Mutations in a minibinder directed at a gamma carbonic anhydrase family protein

The target is a gamma carbonic anhydrase family protein from Thermoplasmata, and the sequence used here may be one domain of it. The site considered spans a helical stretch near the C terminus and the neighbouring strands and loops. The binder is a helical miniprotein of 68 residues.

Target sequence: MWPQSFKTSFSFHPHESRRENLYISPTASVIGDVTLGSQCSIWEHAALRGDINTIEIGDGSNIQDCCVVHASPGHPVSIGKNVSVGHGAIVHGATVEDDCIIGINATVLDGAHIERGSIIAAGAVVVPGMHVPAHSLVAGVPGKVIREDEGMMKAITENAEIYRKLAERYLKGELE

Starting binder sequence: HEMSEEEELEEMLIKNEFLNQALVVVASDGVDDEDIDELIERVEERAKKHPSDFYDFILDLLKDVRNS

Backbone model:
Amino acid sequence: MWPQSFKTSFSFHPHESRRENLYISPTASVIGDVTLGSQCSIWEHAALRGDINTIEIGDGSNIQDCCVVHASPGHPVSIGKNVSVGHGAIVHGATVEDDCIIGINATVLDGAHIERGSIIAAGAVVVPGMHVPAHSLVAGVPGKVIREDEGMMKAITENAEIYRKLAERYLKGELE
Amino acid sequence: HEMSEEEELEEMLIKNEFLNQALVVVASDGVDDEDIDELIERVEERAKKHPSDFYDFILDLLKDVRNS
């Protein structure tokens, strides 16, 4: 017997979603148990599917065009504050702490843990269970830490601010 | 000189473009030194008009790849 919620029946359930300046593109799909913080933005054709496990995304984070956020049994998704998830990236069953960049077309897999202030370069694959220490730059397939640099924080926080400001303009209708 | 809202948006988008290009360069084996140098020149030109720790970081990444 299929549960009634086989949905056709999963729908967006933001536990605290009434926060200000939340932008969700009309072409994005946000399904199931997804919690979005304030000032988050979810862009064109992104898919966030909280059906198998939960997805939590902290304040001020952006999920860019064509991203996939999904989870596995035993591996929920937790994305912290001020995280930028680049165009076409996949975050699957992983923990991304505050103030990170997941580069364009990067893939972050089940059980990976990306500590604060880290950048995953474009197209990199963070393999299952990989632990990325704070302030790390990861590149390649499979991903390797190629640099540690606390100075990345300035670029990371400014990039997140860029997306918050862009989303704010979309919410006001200034860019349509 | 204060930037208009339109100029501010343009600057934000330029910064985002350069960051994305730099992260591709970091990830790639096959970007010719000449193409990296051209990107460095473009970022340096923009940084002269709009000095920023953001551009300083981008340049540091690109030059590190160039000199490895």

All structures are predicted, and every verdict on binding is computed from them rather than measured. Each candidate is made from the best design so far and compared with it. Mutations always belong to the binder, and residue numbers above 68 to the target. The starting design has no reliably predicted placement on the target.

Introduced into the binder's first helix, Leu23Ala is a predicted setback for binding. Neither version docks convincingly, so contacts cannot explain the loss, although alanine offers much less hydrophobic surface. Leu23 stays.

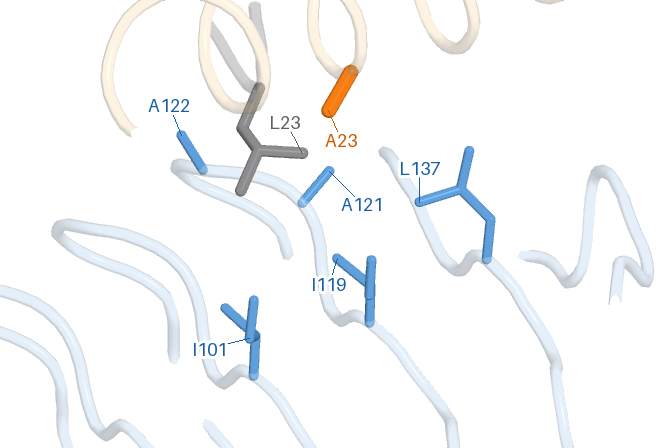
Leu23Ala near target Ile101, Ile119, Ala121, Ala122 and Leu137, with the old side chain in gray, the new one in orange and target residues in blue. Here and below, any dashes link polar atoms that lie close in one sampled model; a bond that most other predictions lack is treated as absent in the text.

With Asp60Ser, in the third helix, modelled binding holds steady. Exchanging a negative charge for a small hydroxyl leaves the binder's placement uncertain, and the mutation is set aside.

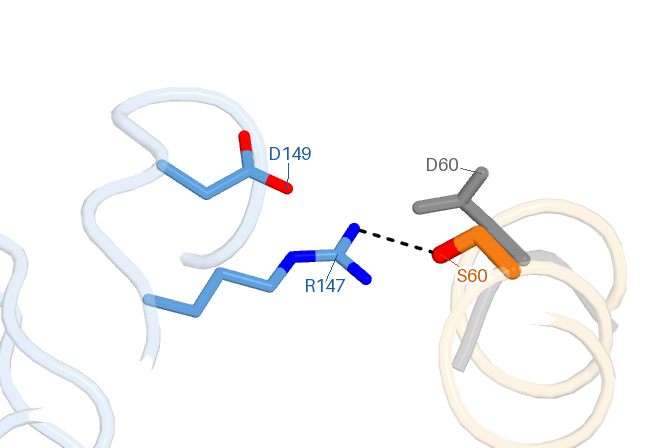
Asp60Ser with target Arg147 and Asp149.

With Ser52Thr in place, the binder is predicted to match the best design so far. This loop mutation adds only a methyl group and yields no dependable complex, so the starting design stands.

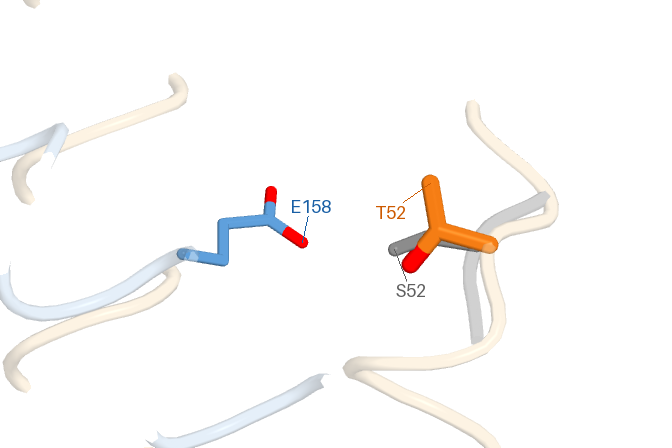
Ser52Thr with target Glu158.

The Phe54Asn variant brings neither gain nor loss in computed binding. Replacing an aromatic ring with a small amide in the third helix is a substantial change, but without a settled interface the tie says little about this position. Phe54 remains.

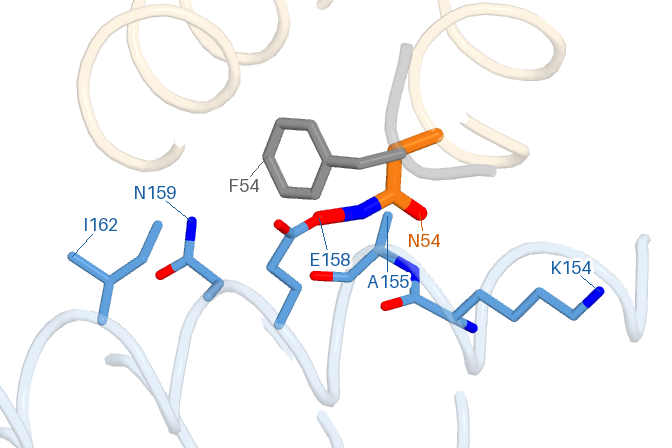
Phe54Asn with target Lys154, Ala155, Glu158, Asn159 and Ile162.

Relative to the best design so far, Leu13Val + Asn20Leu + Val26His is predicted to bind worse. All three lie in the first helix. The complex is still unresolved and no single mutation can be blamed, so the set is discarded.

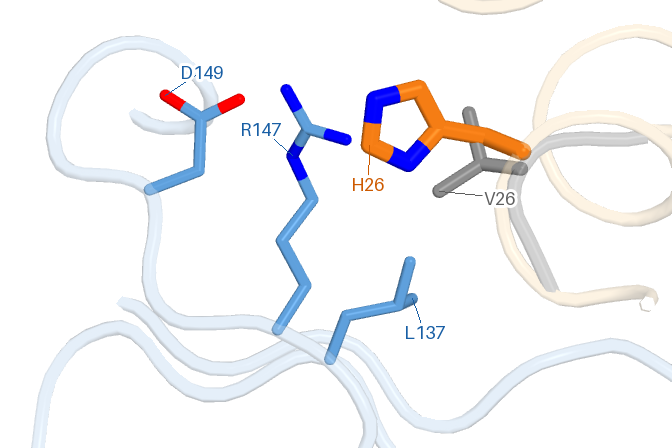
Val26His with target Leu137, Arg147 and Asp149, the old binder overlaid on the new pose.

The Asn16Leu + Asn20Asp + Asp60Ser variant should, by prediction, bind more tightly than the best design so far. A credible complex now appears. In the first helix, Leu16 rests against target Ile162 and Tyr163, and Asp20 meets target Ile104; in the third, Ser60 forms a hydrogen bond to target Arg147. Leucine plausibly suits its hydrophobic neighbours better than asparagine does. Asp60Ser achieved nothing alone, suggesting that at least one of the other mutations is needed, but their shares cannot be separated. All three are carried forward.

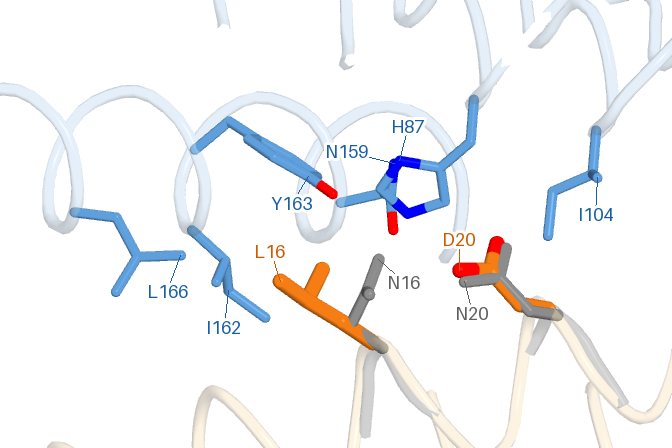
Asn16Leu + Asn20Asp with target His87, Ile104, Asn159, Ile162, Tyr163 and Leu166.

Introduced into this binder, Leu9Phe + Leu19Ile + Ala27Val is a large predicted setback. Beforehand, Leu9 lies against target Arg169 and Leu175, Leu19 against Asn159, and Ala27 against Ala122; afterwards the binder has no trustworthy placement. Added bulk or branching close to the backbone may crowd this face of the first helix, though the responsible mutation is unknown. None is retained.

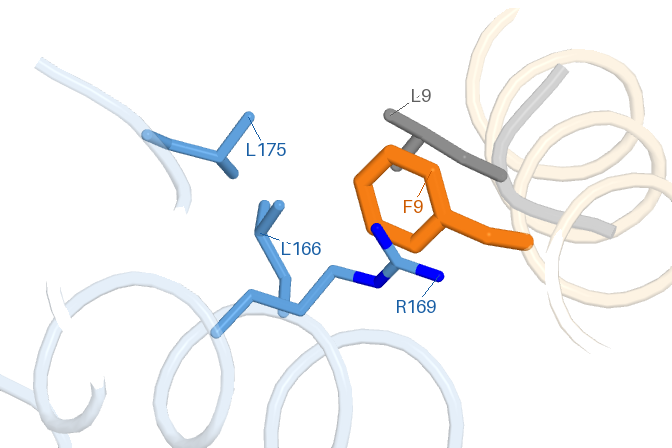
Leu9Phe with target Leu166, Arg169 and Leu175.

With Glu5Leu, modelled binding drops. Near the start of the first helix, Glu5 makes a backbone hydrogen bond to target Arg169 and sits close to the like charge of target Glu174. Leucine preserves the bond and removes that repulsion, while binder Met12 gains contact with target Leu166. These apparently favourable changes do not explain the decline, and Glu5 stays.

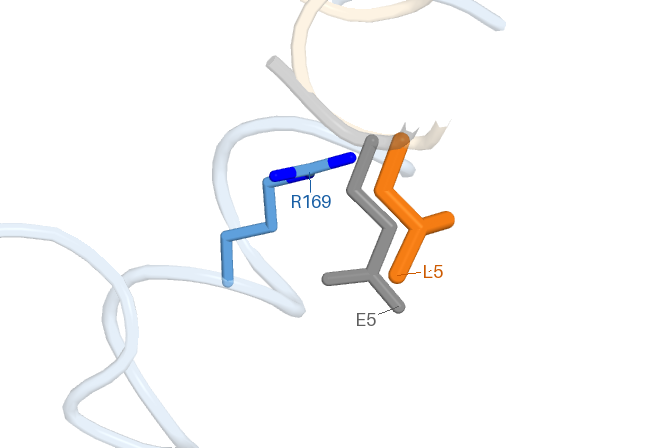
Glu5Leu with target Arg169.

With Met12Leu in place, the binder is predicted to underperform the best design so far by a wide margin. Met12, in the first helix, lies across target Ile162 and Lys165, whereas the leucine variant no longer docks with confidence. Leucine is similarly hydrophobic but shorter and branched, so shape may be the difficulty. Methionine is retained.

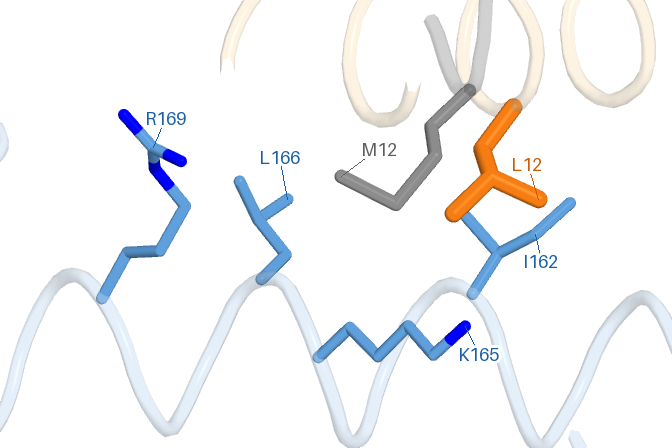
Met12Leu with target Ile162, Lys165, Leu166 and Arg169.

The Leu19Met variant improves computed binding and is kept. At this first-helix position, leucine contacts the polar Asn159 of the target, while methionine reaches Ile101 and Ala155 instead. The longer, more flexible side chain seems to find better hydrophobic partners, touching both a target loop and the helical part of the site.

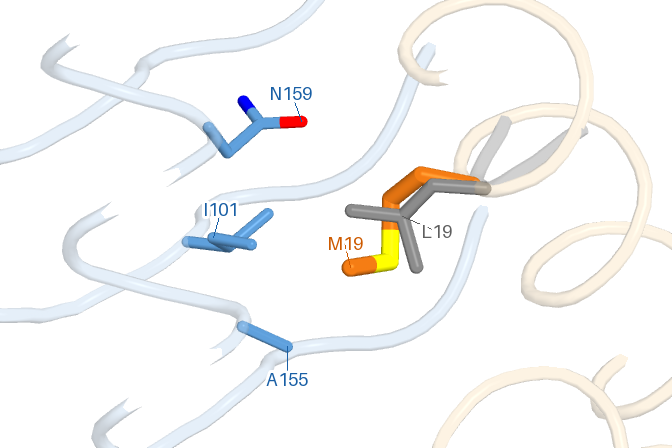
Leu19Met with target Ile101, Ala155 and Asn159.

Relative to the best design so far, Phe57Leu is expected to bind about the same. Phe57, in the third helix, touches target Ile119, Met152 and Ala155. Leucine gives up Ile119 but holds the others, suggesting that this patch does not require an aromatic ring. With no gain, the mutation is not adopted.

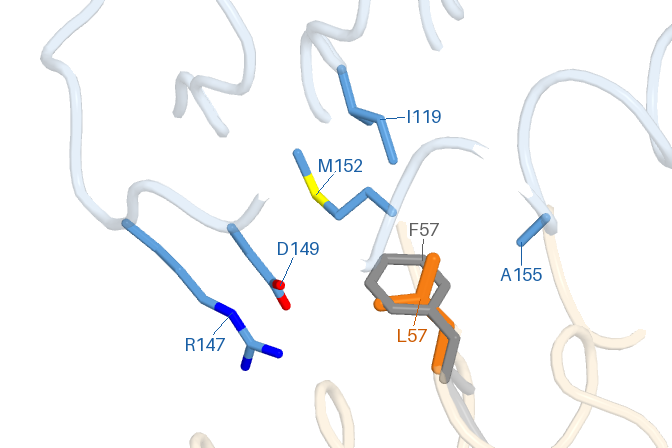
Phe57Leu with target Ile119, Arg147, Asp149, Met152 and Ala155.

The Met12Gln variant should bind about as well as the best design so far, according to the prediction. Glutamine maintains contact with target Ile162 and loses that with Lys165. It is polar but resembles methionine in length and flexibility, which supports the idea that shape matters more here than hydrophobicity. Met12 remains.

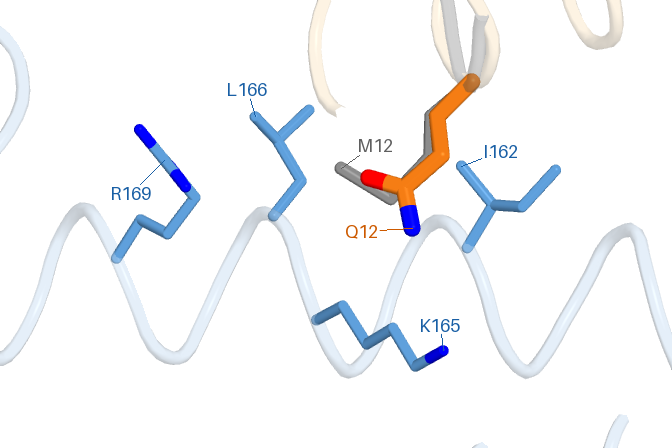
Met12Gln with target Ile162, Lys165, Leu166 and Arg169.

Introduced again, now into the binder carrying Met19, Met12Leu is a predicted setback. This time the complex holds, and leucine touches target Ile162 and Lys165 just as methionine does, but binder Lys15 loses its packing against target Glu158. Branching nearer the backbone than in glutamine may disturb how the helix sits. The mutation is again rejected.

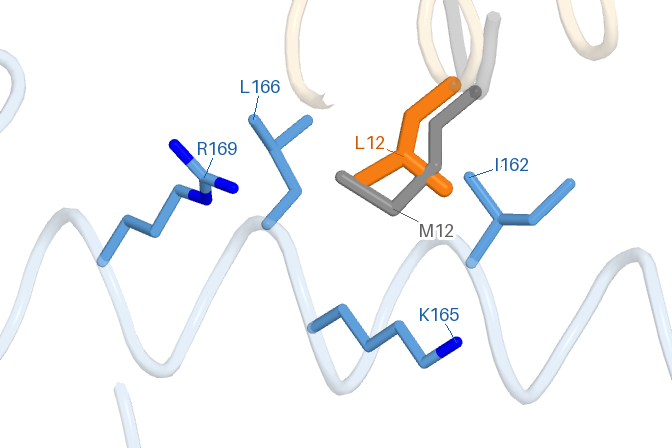
Met12Leu, in the Met19 background, with target Ile162, Lys165, Leu166 and Arg169.

With Leu61Pro, modelled binding falls sharply. Leu61 only grazes target Leu137 and Arg147, yet the proline variant loses any reliable placement. Proline cannot donate a helical backbone hydrogen bond, so the likely cause is distortion of the third helix, immediately beside Ser60. Leu61 stays.

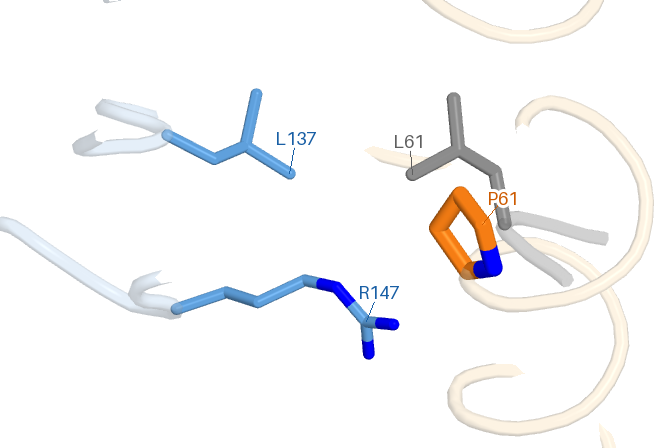
Leu61Pro with target Leu137 and Arg147.

With Phe57Val in place, the binder is predicted to outperform the best design so far. Like leucine before it, valine keeps target Met152 and Ala155 and gives up Ile119. In addition, binder Ser60 gains a backbone hydrogen bond to target Arg147. Valine may be small enough to let the third helix settle closer, where leucine is not. The mutation is carried forward.

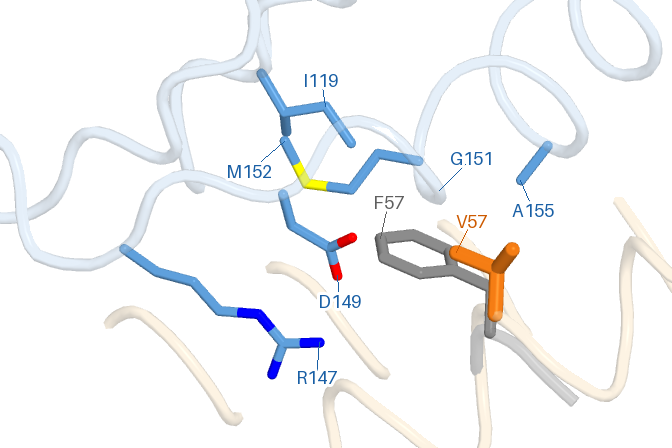
Phe57Val with target Ile119, Arg147, Asp149, Gly151, Met152 and Ala155.

The Ala27Gly variant also raises computed binding and is kept. Ala27, in the first helix, presses on target Ala122; glycine merely brushes Ala121, Ala122 and Ala139, while binder Val24 comes into contact with Ala122. Glycine usually costs helix stability, but here removing a methyl group appears to allow a closer approach. That reading is consistent with the poor result of the set containing Ala27Val, although valine was never tested alone.

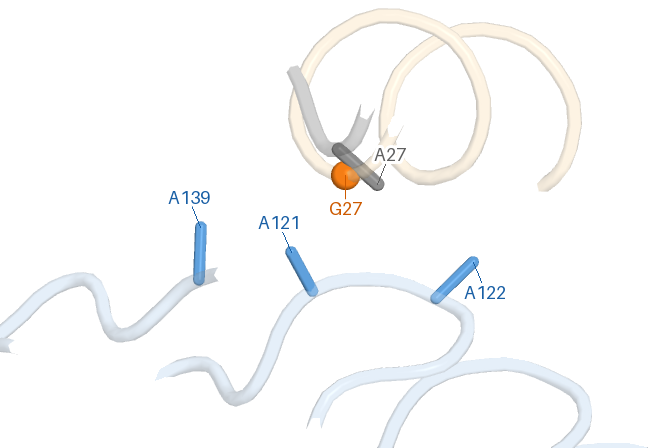
Ala27Gly with target Ala121, Ala122 and Ala139.

Relative to the best design so far, Glu5Ala is predicted to bind about the same. The backbone hydrogen bond to target Arg169 persists, and the like-charge pairing with target Glu174 disappears. Since neither alanine nor leucine helps, that repulsion is probably not a limiting factor. Glu5 is retained.

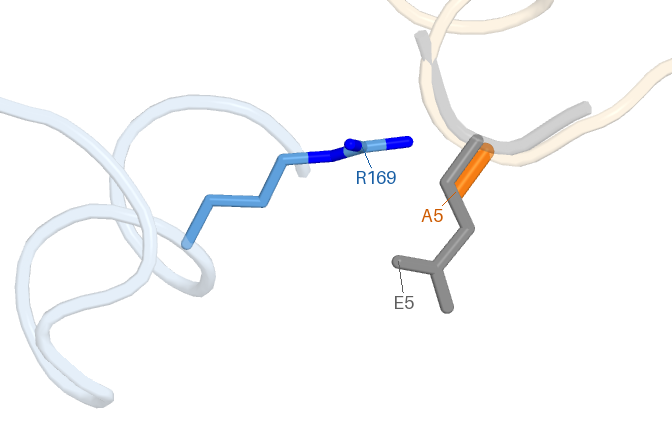
Glu5Ala with target Arg169.

The Phe54Tyr variant should, in the model, bind about as well as the best design so far. Phe54 lies against target Ala155, Glu158 and Asn159. Tyrosine preserves these contacts, reaches Ile162 and adds a hydrogen bond to Asn159. The extra contacts bring no clear benefit, perhaps because burying a hydroxyl costs as much as its bond returns. Phe54 stays.

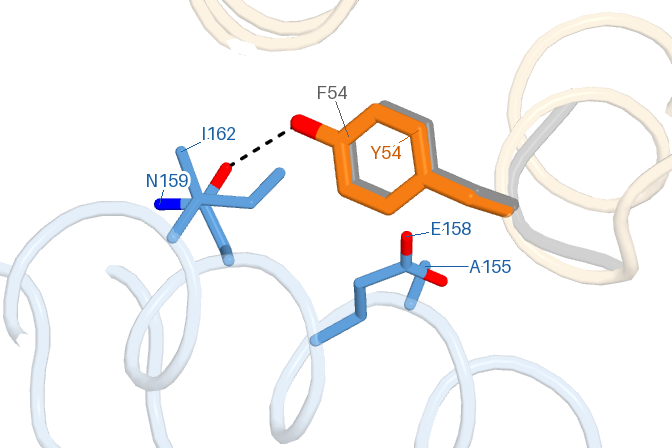
Phe54Tyr with target Ala155, Glu158, Asn159 and Ile162.

The best design overall carries Asn16Leu + Leu19Met + Asn20Asp + Ala27Gly + Phe57Val + Asp60Ser. It is predicted to bind far better than the starting design, with a confidently modelled interface.

Final binder sequence: HEMSEEEELEEMLIKLEFMDQALVVVGSDGVDDEDIDELIERVEERAKKHPSDFYDVILSLLKDVRNS

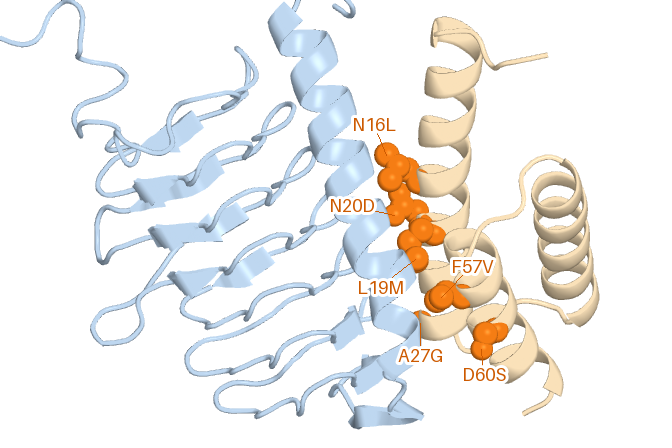
The whole final complex, with the target in pale blue, the binder in pale orange and side chains that differ from the start as orange spheres.

For this target, the predictions favour a first helix that lays hydrophobic side chains along the site. Binder Leu9, Leu13 and Leu16 cover target Leu175, Leu166, Ile162 and Tyr163, while Leu23, Val24 and Val26 meet Ile119, Ala122, Ala121 and Leu137. Long, flexible side chains are preferred at position 12, where methionine or glutamine lies against target Ile162, and at position 19, where methionine reaches target Ile101. Small residues do best at position 27, with glycine facing the target's alanines, and at position 57, with valine against target Met152 and Ala155. Position 54 accepts either phenylalanine or tyrosine.

Polar contacts complete the modelled interface. Binder Glu8, Lys15, Asp53 and Asp64 form salt bridges with target Arg169, Glu158, Lys154 and Arg147 respectively, and Ser60 hydrogen bonds to Arg147. The salt bridges were not tested by mutation, and Asp20, beside target Ile104, arrived only as part of a set. The predictions argue against leucine at positions 5 and 12, alanine at 23, proline at 61 and, less certainly, added bulk at 27. Throughout, they reward side chains that appear to let the helices sit closely more reliably than they reward extra contacts.